Client: A glutamate sits beside a patch of leucines on the helical face of my target, a bacterial DUF3368 domain-containing protein. What should a minibinder offer that surface?

The target sequence is: MNTWIVDASPLIFLAKLGRLNLLKQADVVCIPQAVYNETQQYDDAAAAVIAHAARFWLKVRVVQNLQEAHALHTDLDSGEAEVIALAKELQPDRLILDDMAARRIARRYGFSMTGTVGLLLAARLRNAIPSLRTELDRLKAAGFWINPTLEEAALHEAGEANDEIP

The starting binder is: QSSSSSSSSESSAKREQVQRMRAELRELLRRIKEALKTGNDEEAAAVLKEYRELFREFADLAPGDPDAHYLILDIFDEFEHVLEDADEDQ

Co-folded model of the target and the binder:
């Protein structure tokens, strides 16, 4: 049984892209309450998509060890702190995280993780989306920053590098 | 269909291939990290090219092997980490 815990950034951006379903490759998808609250801060289309998912398949979980979450909050925002705290409680197979500080802490605890770009690349490689370039362009237009070297590598690895520009 | 008893031996050989490619990809990532750390741009570019080509071969296994899919996630995350560390050293 594969369990994933997802942070707010990948959740919000996947919802904006209409690709929230890419998370359902895991058997169980969890988010901490702080992440859910963050996604509902504005009454927009992404919030509605996430609220709908939470009614049917996206499991909102309350962190039991609040002292652990509070300790992590000195270095991380509340959503990220609760992702790490929840991960220590549930021992998930993978964390879906974009924030560099959160990823560094999660790695120190030995958790496997994937960012939004990596998830989209893997989706392209299994033919779950028709074009990685299209999704990465949409992701950037939505305000997500992508390291240019990472983006170029991902496109090359998907077979979508721009061969017309040497 | 075509997933008979021969697929069992083929699956074992494929898993060994995936593990060998994973090890090669991880070694290339180590070399990229060292080249970036020492400011050796020529080495970094050359190894990055090698990494991307091998990753593409590795990725071609993903449609036929669920384990390769998860290894793709792991290897790409390691690459992202290498880039994050290089930016931090700026």
């Amino acid at each position: 049984m594969n369990t994933w815990i997802v942070d707010a950034s990948p959740l919000i951006f996947l919802a904006k892209l209409g690709r929230l379903n890419l998370l359902k490759q895991a058997d169980v998808v969890c988010i901490p309450q702080a992440v859910y609250n963050e996604t509902q801060q504005y009454d927009d289309a992404a919030a509605a998509v996430i609220a709908h998912a939470a009614r049917f398949w996206l499991k909102v979980r309350v962190v039991q060890n609040l002292q652990e979450a509070h300790a992590l909050h000195t270095d991380l925002d509340s959503g990220e702190a609760e992702v790490i705290a929840l991960a220590k409680e549930l021992q998930p197979d993978r964390l879906i995280l974009d924030d560099m500080a959160a990823r560094r802490i999660a790695r120190r605890y030995g958790f496997s993780m994937t960012g939004t770009v990596g998830l989209l690349l893997a989706a392209r490689l299994r033919n779950a989306i028709p074009s990685l370039r299209t999704e990465l362009d949409r992701l950037k237009a939505a305000g997500f920053w992508i390291n240019p070297t990472l983006e170029e590598a991902a496109l090359h690895e998907a077979g979508e590098a721009n061969d017309e520009i040497p | 269909q075509s997933s008979s008893s021969s697929s069992s031996s083929e699956s074992s050989a494929k898993r060994e291939q995936v593990q060998r490619m994973r090890a090669e990809l991880r070694e290339l990532l180590r070399r990229i990290k060292e080249a970036l750390k020492t400011g050796n741009d020529e080495e970094a570019a050359a190894v990055l090219k090698e990494y991307r080509e091998l990753f593409r071969e590795f990725a071609d296994l993903a449609p036929g092997d669920p384990d390769a899919h998860y290894l793709i996630l792991d290897i790409f995350d390691e690459f992202e980490h290498v880039l994050e560390d290089a930016d931090e050293d700026q």

Consultant: That glutamate is the target's E157. The binder lays its second and third helices across the site, and each trial is compared with the reference, the best design so far. All structures and binding effects here are computed, not measured.

Client: The first trial makes R52H and H81Q. The binder's R52, on helix 2, forms a salt bridge with the target's E152 and touches A153 and H156. Its H81, on helix 3, hydrogen-bonds to the target's R107. What is the expected outcome?

Consultant: Likely improved, and both changes stay. H52 trades the salt bridge for a hydrogen bond to E157, while Q81 rests against R107. The shorter histidine may suit the spot beside E157, though neither change is tested alone.

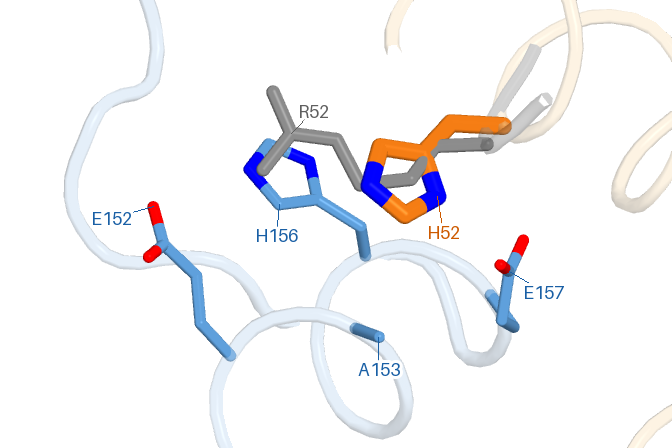
R52H near the target's E152, A153, H156 and E157, with the old side chain gray, the new one orange and target residues blue. Only one of the repeated predictions is pictured each time, with dashes for its possible hydrogen bonds; the text counts only contacts that most of the models share.

Client: On the binder, F55 lies against the target's E157, and D87 grazes its N147. Would F55Y with D87E leave binding unaffected?

Consultant: No, predicted binding drops, so the reference stands. Y55 still meets E157, and E87 hydrogen-bonds to N147. The added hydroxyl may be unwelcome near the target's leucines.

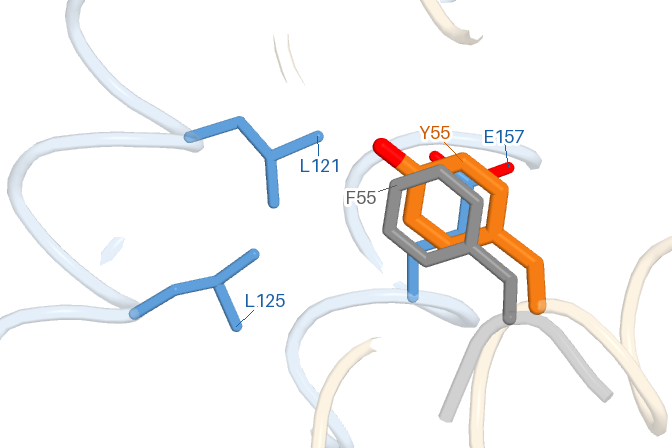
F55Y with the target's L121, L125 and E157.

Client: Now D87E comes with L28K, at a helix 1 position without lasting target contact. What is the predicted effect?

Consultant: None, and neither is kept. K28 stays off the target, and E87 again bonds to N147. That points to the tyrosine as the likelier problem before.

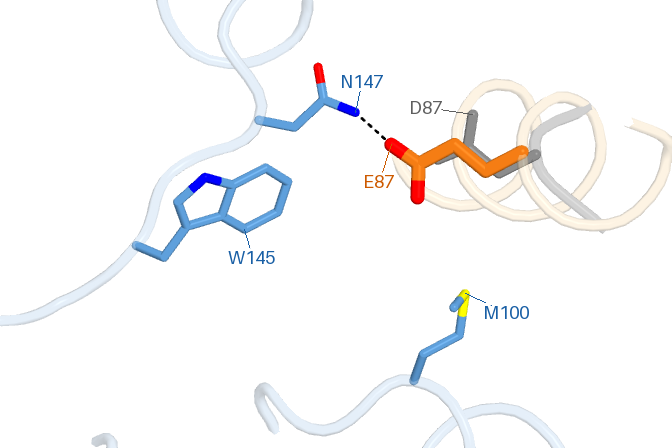
D87E with the target's M100, W145 and N147.

Client: Are R22A, D60R and F79L likely to hurt? The binder's R22 and D60 make no steady contact, while its F79 sits on the target's L150 and A153.

Consultant: No, they should help, and all join the reference. A22 and R60 remain off the interface, and L79 only brushes A153 and E157. The contacts don't explain this gain.

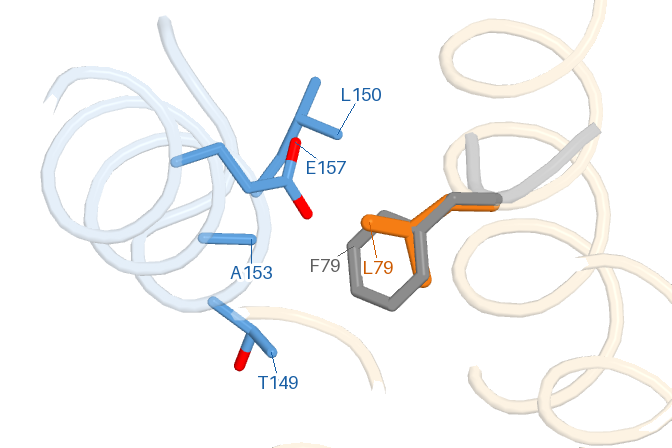
F79L with the target's T149, L150, A153 and E157.

Client: Do F55Q and L83V improve binding? The binder's F55 touches E157, and its L83 covers the target's T149 and L150.

Consultant: No, the prediction is worse, so both are dropped. Q55 hydrogen-bonds to E157, but the binder's H52 loses its own bond there, and its E84 loses a salt bridge to the target's R103. V83 no longer reaches L150. Reduced hydrophobic cover is a plausible cause.

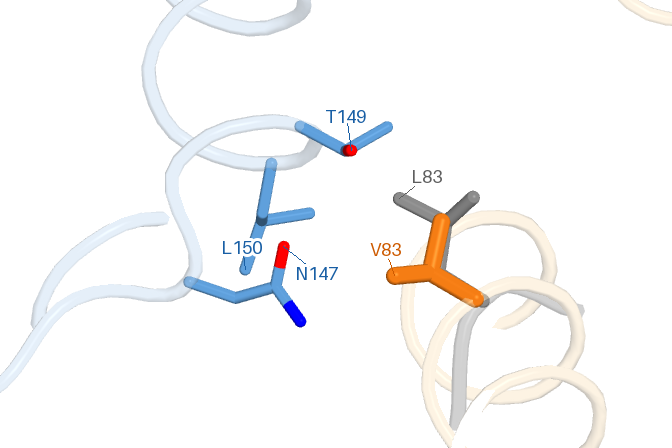
L83V with the target's N147, T149 and L150.

Client: The binder's F55 and R56 both lean on E157. Is F55Y with R56L better, worse or a tie?

Consultant: Worse, as modelled, and the reference holds. Y55 keeps its contact, but L56 only skims the target's H156, E157 and G159. Removing a positive charge beside the glutamate may cost something, though the tyrosine is already suspect.

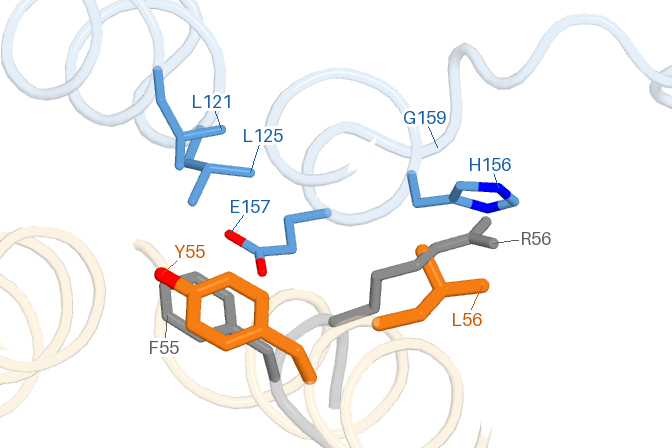
R56L and F55Y with the target's L121, L125, H156, E157 and G159.

Client: What is expected from Y51W with R56K? The binder's Y51, on helix 2, also rests on E157, like R56.

Consultant: Likely much impaired, so neither stays. W51 still touches E157, K56 hardly reaches it, and the binder's E84 loses its bridge to R103. Lysine keeps the charge, so arginine's reach may matter, or tryptophan may be too bulky.

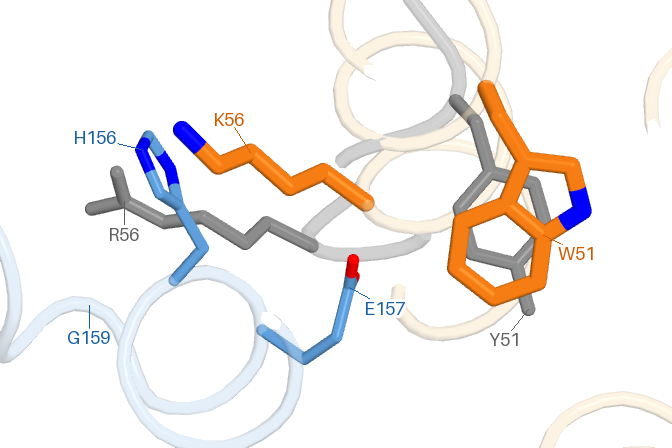
R56K and Y51W with the target's H156, E157 and G159.

Client: Would Y51H with P63V leave binding unaffected? The binder's Y51 lies on E157, while P63, late in helix 2, has no stable contact.

Consultant: No, predicted binding rises, and this becomes the reference. H51 hydrogen-bonds to E157, and V63 meets the target's R126. The binder's F55 gains contact with L125 and its R56 bonds to the backbone of H156, although its E84 loses the R103 bridge. Helix 2 seems to seat more closely, through either change or both.

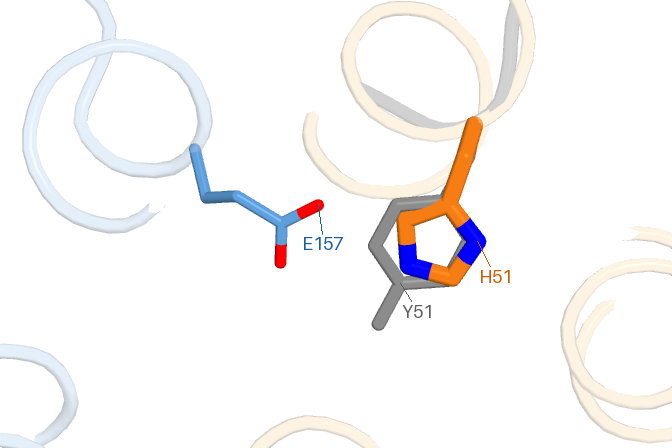
Y51H with the target's E157.

Client: The binder's Y70 hydrogen-bonds to the target's N2, and its D87 now bonds to N147. What is the predicted effect of Y70N with D87E?

Consultant: None, so the reference stays. N70 gives up that bond and just grazes the target's R94, while E87 bonds to N147 and T149. These outer contacts appear negotiable.

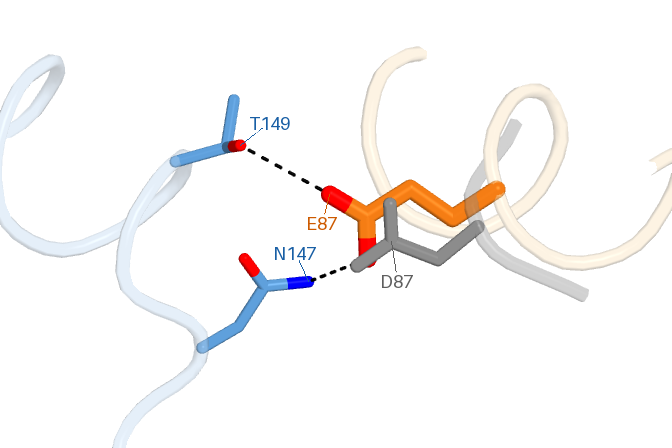
D87E with the target's N147 and T149.

Client: Are A59V, L83A and E88R likely to hurt? The binder's A59 touches the target's L125, L83 covers T149 and L150, and E88 pairs with R104.

Consultant: Yes, they likely hurt badly, and all are discarded. V59 still meets L125, but A83 scarcely reaches the target, and R88 puts a positive charge beside R104. The binder's H51 also loses its bond to E157. Lost packing and charge repulsion could both contribute.

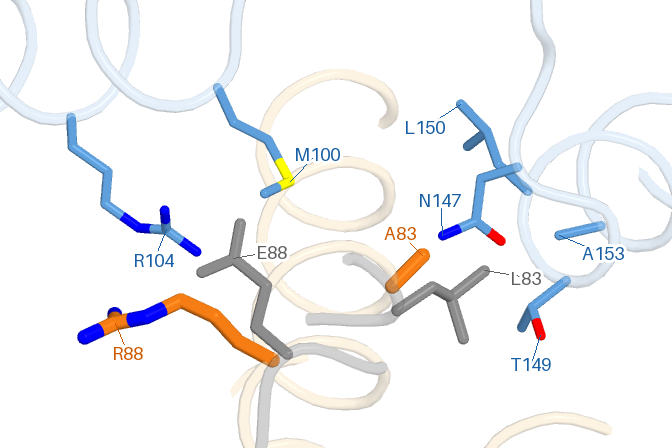
L83A and E88R with the target's M100, R104, N147, T149, L150 and A153.

Client: Do Y70F, F76L and E84P improve binding? The binder's Y70 bonds to N2, and E84 touches M100 and N147. Its F76, on helix 3, fills a pocket formed by the target's V117, G118, L121, L150 and A154.

Consultant: No, the prediction is far worse, and none is kept. F70 lies against the target's N2 and W4, L76 touches only G118 and L121, and P84 makes a backbone hydrogen bond to N147. Leucine may underfill the pocket, and proline may strain the helix.

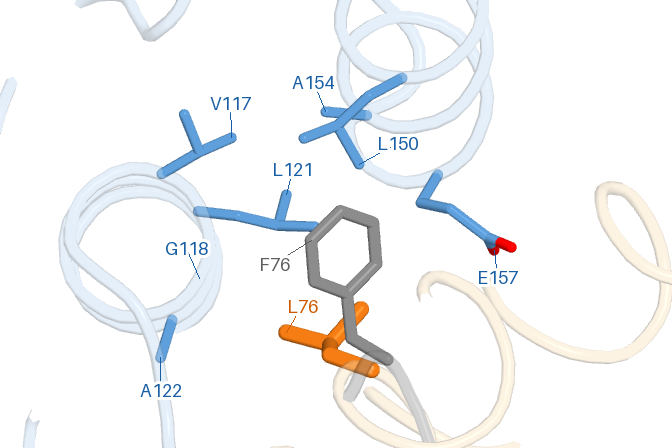
F76L with the target's V117, G118, L121, L150 and A154.

Client: F76H alters the same pocket residue, and D87P replaces the binder's partner for N147. Better, worse or a tie?

Consultant: A predicted tie, leaving the reference in place. H76 touches L121 and A154 and hydrogen-bonds to E157, while the binder's H51 and H52 lose their bonds to it. P87 makes no lasting contact. Perhaps a flat ring is what this pocket needs, even a polar one.

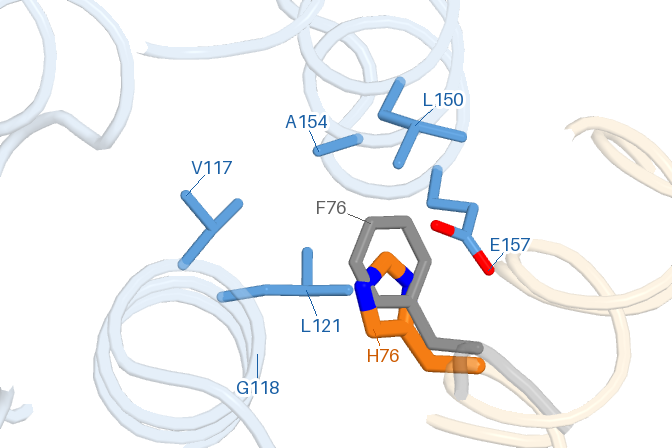
F76H with the target's V117, G118, L121, L150, A154 and E157.

Client: What is expected from F55I, A59S and E88D? The binder's F55 now spans L121, L125 and E157, A59 touches L125, and E88 pairs with R104.

Consultant: Likely much impaired, so all are dropped. S59 and D88 keep their partners, but I55 loses both leucines. That lost packing is my main suspect, though a polar serine against L125 could contribute.

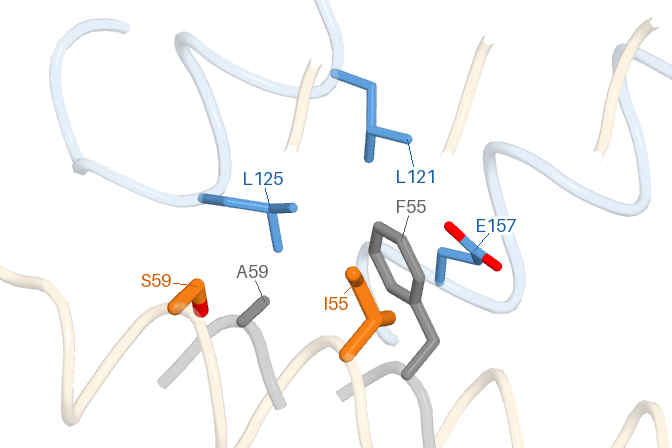
F55I and A59S with the target's L121, L125 and E157.

Client: Would F55R with F76M leave binding unaffected? They replace the binder's ring over the leucines and its ring in the pocket.

Consultant: No, predicted binding falls sharply, and the reference holds. The complex has no reliable modelled arrangement, so I can't describe new contacts. Losing both rings plausibly removes the hydrophobic anchor.

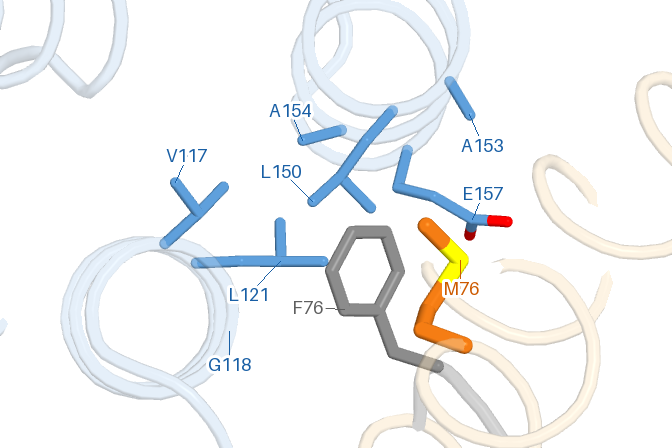
F76M in an uncertain pose, with the target's V117, G118, L121, L150 and A154.

Client: The binder's D77 forms salt bridges with the target's R103 and R107 and touches M113, while its D85 pairs with R104. What is the predicted effect of D77L with D85E?

Consultant: None, and neither is kept. L77 lies against R103 and M113, E85 leaves the target, and the binder's L73 picks up T114. New packing may offset the lost salt bridges.

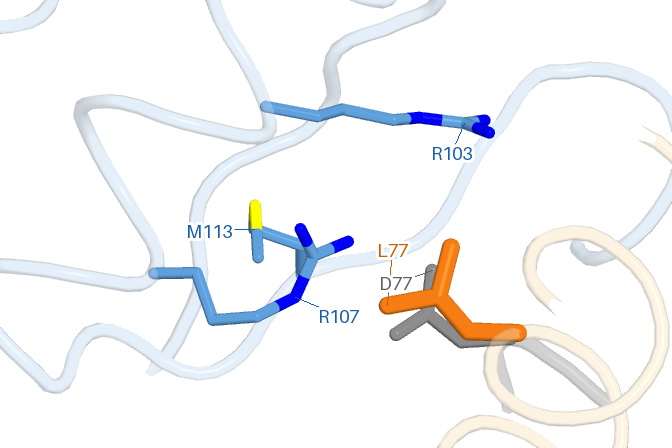
D77L with the target's R103, R107 and M113.

Client: Which design comes out best?

Consultant: The one carrying R22A, Y51H, R52H, D60R, P63V, F79L and H81Q. It is predicted to bind far better than the start, with a confidently modelled interface.

Its sequence is: QSSSSSSSSESSAKREQVQRMAAELRELLRRIKEALKTGNDEEAAAVLKEHHELFREFARLAVGDPDAHYLILDIFDELEQVLEDADEDQ

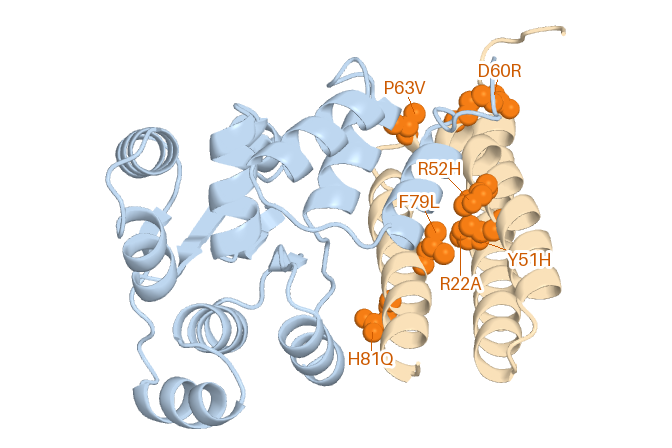
The final complex, with the target pale blue, the binder pale orange and the side chains that differ from the start as orange spheres.

Client: So what does this target want?

Consultant: The predictions favor a hydrophobic center on the binder: F55 over the target's L121 and L125, a flat ring at 76 in the pocket, and L83 on T149 and L150. Around the target's E157, they favor histidines at binder positions 51 and 52, with arginine at 56. Acidic binder residues face the target's arginines, although the salt bridges from 77 and 85 seem replaceable, and positions 70 and 87 look tolerant.

They argue against replacing the binder's F55 or R56, shortening L83, using leucine or methionine at 76, or placing a positive charge at 88. Those changes all come in combinations, so each individual warning is an inference.